Designing a nanobody against thioredoxin-like protein Clot

The target is thioredoxin-like protein Clot from Mesangiospermae: MPLKLLDATISTFDSVFEKFRAEAPKNKANLIVFLADKDPSTSLSWCPDCVRAEPVIYKKLEATADDVALLRAYVGDRPTWRNPVHPWRVDSRFKLTGVPTLVRWENDAIKGRLEDHEAHVERKIDALVAGN

The starting nanobody, numbered sequentially along its chain: QVQLVETGGGLVQPGGSLKLSCAASGSIVSSYNTGWYRQAPGKQRELVATMFRDGGTYSEDSVKGRFTISRDNAKNTVYLQMNSLKPEDTAVYYCNADRVHLDFLEYWGQGTQVTVSS

All structures and binding outcomes here are predicted by computation rather than measured.

1. Q: If we make Tyr58Trp/His101Arg in the binder, do we lose predicted affinity? A: No, we gain it, and this variant becomes the running best. In CDR2, Trp58 keeps tyrosine's contact with target Val51 and also reaches Leu44. In CDR3, Arg101 trades histidine's contacts with target Asp49 and Val99 for a hydrogen bond to Thr97 and salt bridges to Glu115 and Asp116. Binder Leu47 gains contact with target Pro48, while binder Val100 and Leu102 lose contacts. A broader ring and a positive charge suit their surroundings, but neither swap can be credited alone.

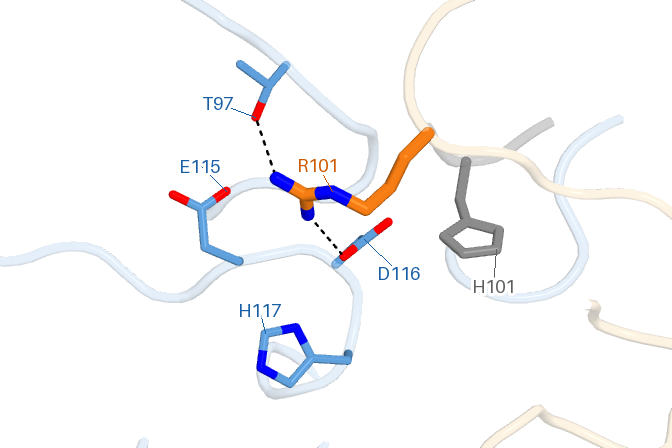
His101Arg near target Thr97, Glu115 and Asp116, with the earlier binder overlaid on the new pose (old side chain gray, new orange, target blue). Each close-up shows one of several predicted models, with close polar atoms joined by dashes; the text goes by what most predictions agree on, which may be fewer bonds.

2. Q: Would the Glu106Gly variant be preferred over the running best for engaging the target? A: No, the running best is predicted to bind better. Glu106 in CDR3 lies against target Arg78 and forms a salt bridge with it, whereas glycine only grazes target Arg82. Losing the charge pair probably explains the drop.

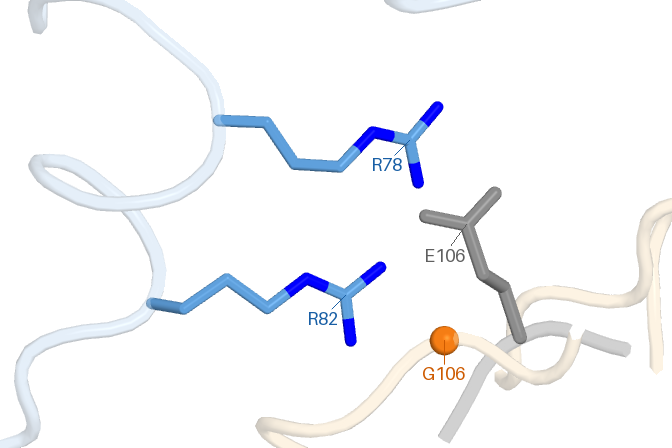
Glu106Gly with target Arg78 and Arg82.

3. Q: Does Arg101Thr bring about stronger binding than that of the running best? A: No, predicted binding is about equal, and Arg101 stays. Threonine gives up the salt bridges and the bond to target Thr97, but nestles against target Gly98 and Asp116, hydrogen bonding to the latter. A short polar side chain apparently serves as well as a positive charge.

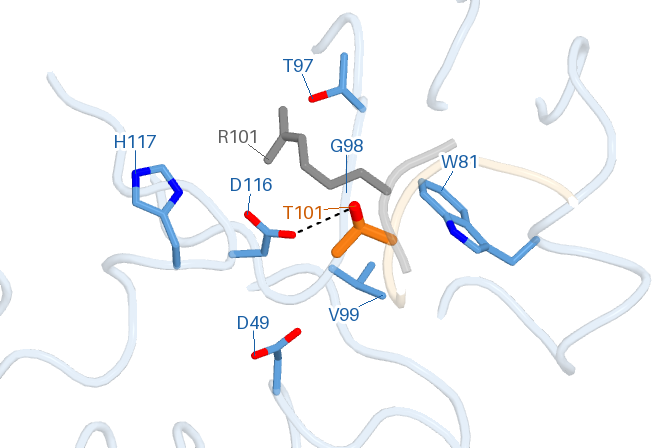
Arg101Thr with target residues including Thr97, Gly98 and Asp116.

4. Q: If we make Leu102Tyr, do we lose affinity? A: No, modelled affinity holds about level, and the running best stands. Leu102 in CDR3 only brushes target Arg89 and Thr97. Tyrosine rests against Thr97, and binder Val100, Arg101 and Phe104 pick up contacts too. These additions do not translate into a gain.

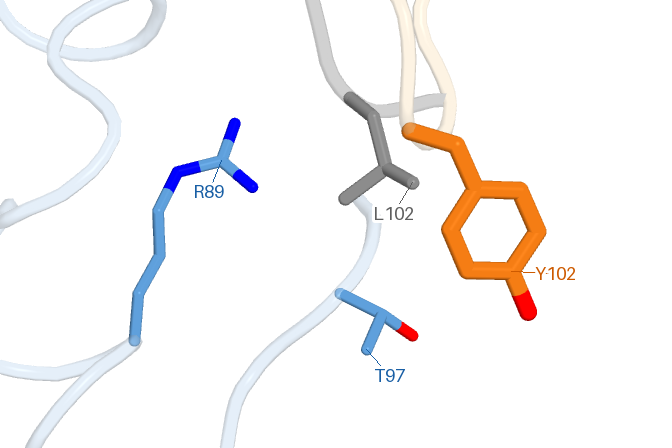
Leu102Tyr with target Arg89 and Thr97.

5. Q: Would the Phe52Tyr variant be preferred over the running best? A: No, neither is predicted to bind better, so Phe52 stays. This CDR2 ring covers target Pro48, Asp49 and Arg52. Tyrosine retains Pro48 and Arg52 and hydrogen bonds to the Pro48 backbone, but loses Asp49, seemingly an even trade.

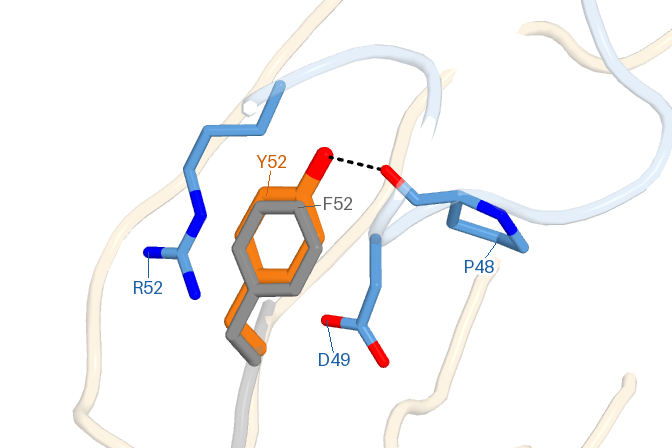
Phe52Tyr with target Pro48, Asp49 and Arg52.

6. Q: Does Asn33Tyr/Glu106Asp bring about stronger binding? A: No, predicted binding weakens greatly, and the pair is dropped. Asn33 in CDR1 had a hydrogen bond to target Asp49, and Glu106 a salt bridge to target Arg78. The variant cannot be placed reliably, so its contacts are unknown. Tyrosine may be too bulky, or aspartate too short.

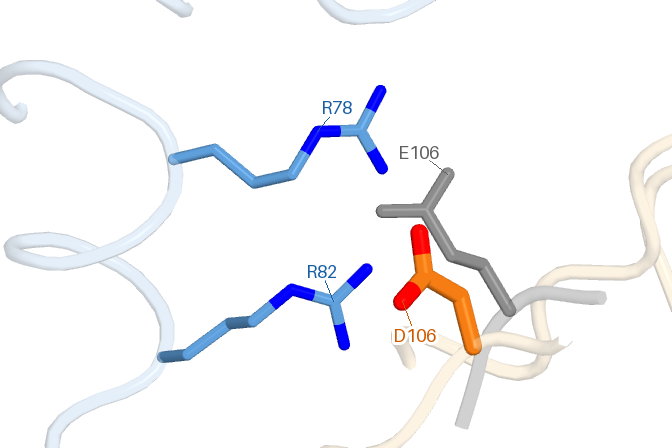
Glu106Asp with target Arg78 and Arg82.

7. Q: If we make Asn33Asp, do we lose affinity? A: Yes, predicted affinity falls, so Asn33 stays. Its amide hydrogen bonds to target Asp49, whereas aspartate sets one negative charge beside another. Repulsion probably outweighs the gains elsewhere, which include a salt bridge from binder Arg53 to target Asp49.

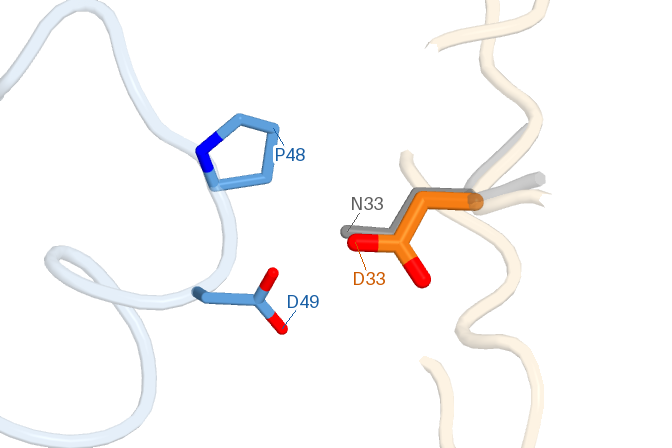
Asn33Asp with target Pro48 and Asp49.

8. Q: Would the Leu102Gly variant be preferred over the running best? A: Yes, it is predicted to bind better and becomes the running best. Like leucine, glycine only skims target Arg89 and Thr97, and binder Trp58 loses contact with target Leu44. The contacts do not explain the gain, though glycine may let the loop bend more comfortably.

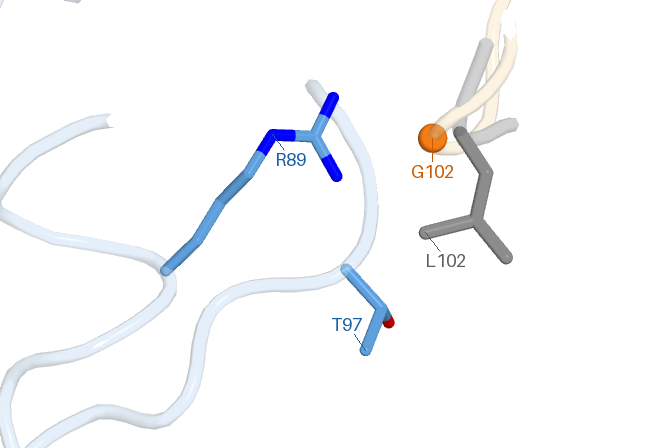
Leu102Gly with target Arg89 and Thr97.

9. Q: Does Asp103Met/Leu105His bring about stronger binding? A: No, modelled binding weakens, and neither CDR3 swap is kept. The backbone of Asp103 hydrogen bonds to target Arg82, which methionine merely grazes. Leu105 had only slight contact with that arginine, and histidine makes no lasting contact with the target. The loop may shift, but the two effects cannot be separated.

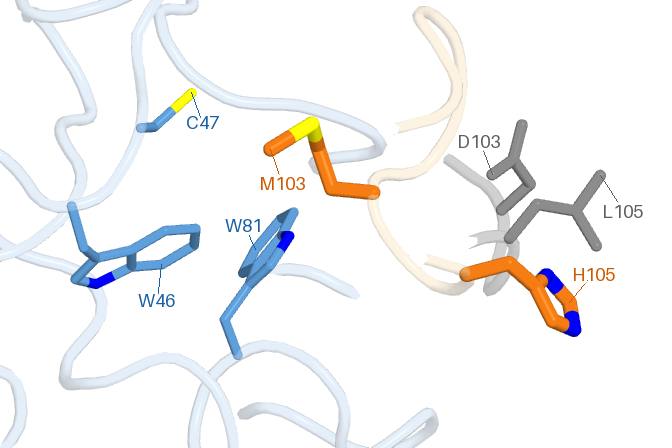
Asp103Met/Leu105His with target Trp46, Cys47 and Trp81, the earlier binder overlaid on the new pose.

10. Q: If we make Asp98Leu, do we lose affinity? A: No, predicted affinity rises greatly, making this the running best. Position 98 in CDR3 exchanges a salt bridge with target Arg78 for nonpolar contact with target Pro48. Binder Val100 now meets target Trp46 and Trp81, and binder Trp58 regains target Leu44, although binder Asp103 loses its backbone bond to target Arg82. Replacing a charge with leucine plausibly lets the binder settle onto this hydrophobic patch.

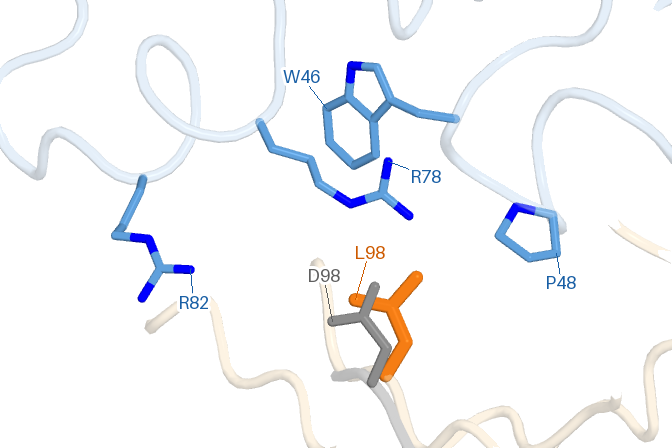
Asp98Leu with target Trp46, Pro48, Arg78 and Arg82.

11. Q: Would the Asp54Pro variant be preferred over the running best? A: No, the running best is expected to bind better. Asp54 in CDR2 forms a salt bridge with target Arg52, while proline has no stable target contact. The missing charge is the likely cause, though proline also constrains the backbone.

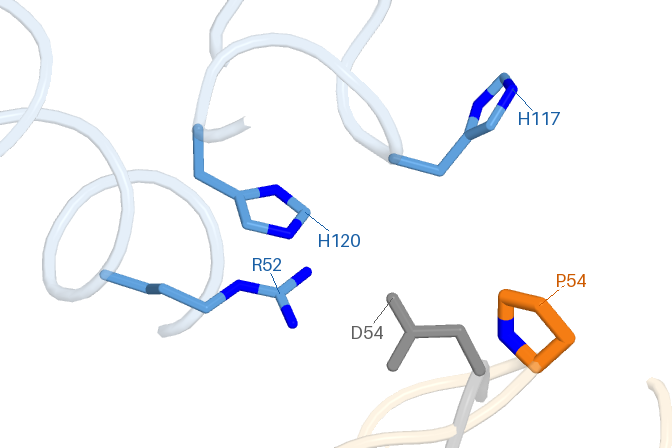
Asp54Pro with target Arg52, His117 and His120.

12. Q: Does Phe52Asp/Gly102Leu bring about stronger binding? A: No, predicted binding weakens sharply, and both swaps are discarded. In the running best, Phe52 covers target Pro48, Asp49 and Arg52, and the Gly102 backbone now hydrogen bonds to target Arg89 and Thr97. The variant has no dependable modelled position. It removes a ring, risks repulsion from target Asp49 and undoes an earlier gain, any of which could contribute.

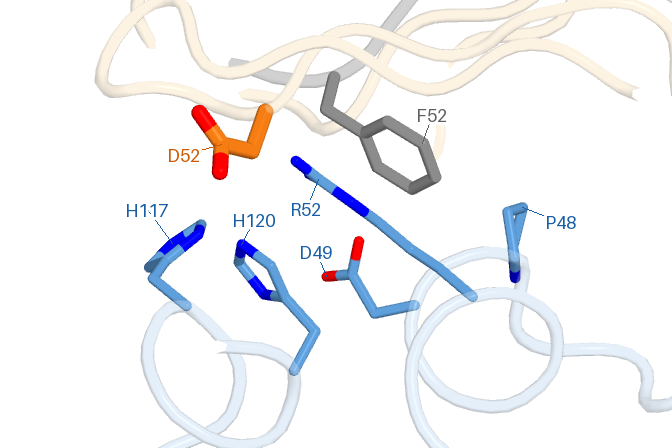
Phe52Asp with target residues including Pro48, Asp49 and Arg52.

13. Q: If we make Trp58Tyr/Gly102Trp, do we lose affinity? A: Yes, predicted affinity falls steeply, and the running best stands. Tyr58 keeps target Val51 but loses Leu44, while Trp102 preserves glycine's backbone bonds. Binder Val100 loses contact with target Trp81, and binder Arg101 no longer lies against target Glu115. Bulk at 102 may disturb the loop, but the smaller ring at 58 could also matter.

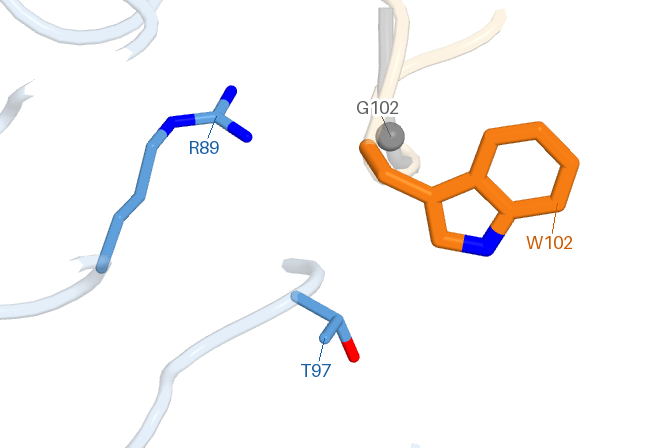
Gly102Trp with target Arg89 and Thr97.

14. Q: Would the Phe104Trp variant be preferred over the running best? A: No, the running best is predicted to bind better. Phe104 in CDR3 sits against target Trp46, Arg78 and Arg82. Tryptophan keeps Trp46 but leaves the arginines for target Cys47, Trp81, Gly98 and Val99, hydrogen bonding to the Thr97 backbone. Binder Leu98 loses target Pro48, and binder Val100 loses target Trp46 and Cys47, suggesting that the larger ring displaces its neighbors.

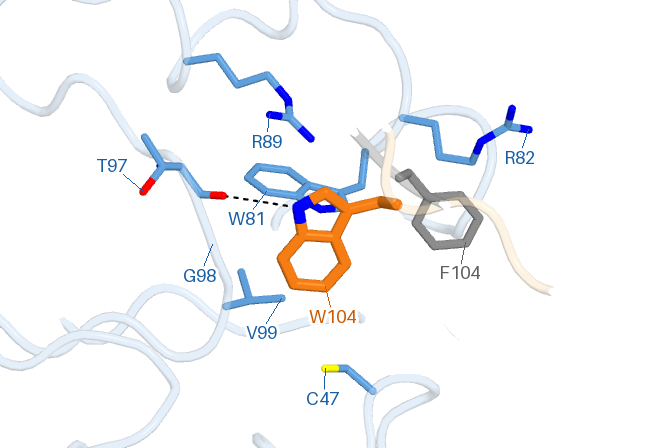
Phe104Trp with target residues including Cys47, Trp81, Arg82 and Thr97.

15. Q: Does Val100Arg/Glu106Lys bring about stronger binding? A: No, modelled binding is far weaker, and the pair is rejected. Val100 fitted against target Trp46, Cys47 and Trp81, and Glu106 paired with target Arg78. No trustworthy arrangement emerges for the variant. Arginine may fit the nonpolar site poorly and lysine may repel Arg78, but their shares of the loss are unknown.

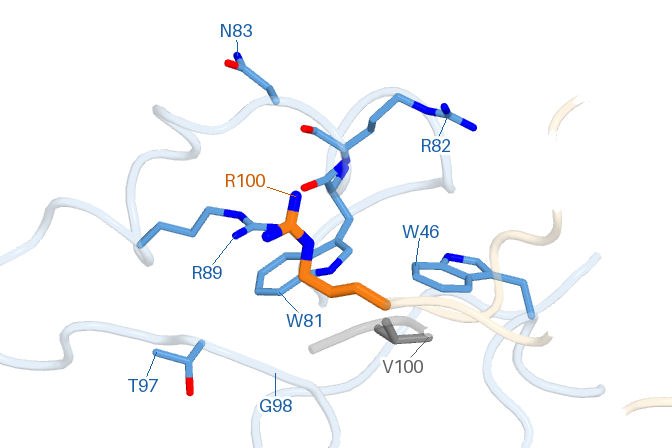
Val100Arg near target Trp46, Trp81 and Arg89, with the variant overlaid on the earlier design's pose.

The best design overall is variant 10, carrying Tyr58Trp/Asp98Leu/His101Arg/Leu102Gly, with a confidently modelled interface and far stronger predicted binding than the start: QVQLVETGGGLVQPGGSLKLSCAASGSIVSSYNTGWYRQAPGKQRELVATMFRDGGTWSEDSVKGRFTISRDNAKNTVYLQMNSLKPEDTAVYYCNALRVRGDFLEYWGQGTQVTVSS

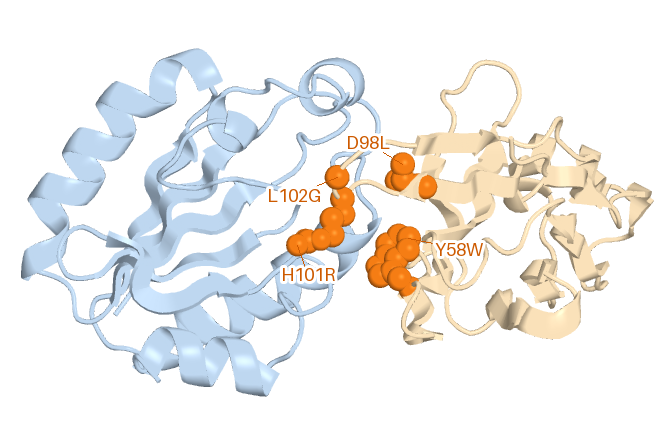
The final complex, with the target pale blue, the binder pale orange and side chains that differ from the start as orange spheres.

For this target, the predictions favor a hydrophobic center. Binder Leu98 and an aromatic ring at 52 cover target Pro48, binder Val100 meets target Trp46, Cys47 and Trp81, and binder Phe104 adjoins target Trp46. Binder Trp58 extends the coverage to target Leu44 and Val51, though its benefit is never isolated.

Around that center, they favor neutral binder Asn33 beside target Asp49, and acidic binder Asp54 and Glu106 facing target Arg52 and Arg78. Binder position 101 accepts arginine or threonine near target Asp116, and glycine does best at 102.

The predictions argue against a negative charge at binder position 33 or 98, removing the acids at 54 or 106, and enlarging 104 to tryptophan. Charges at 52 or 100 and tryptophan at 102 are also suspect, but appear only in paired swaps.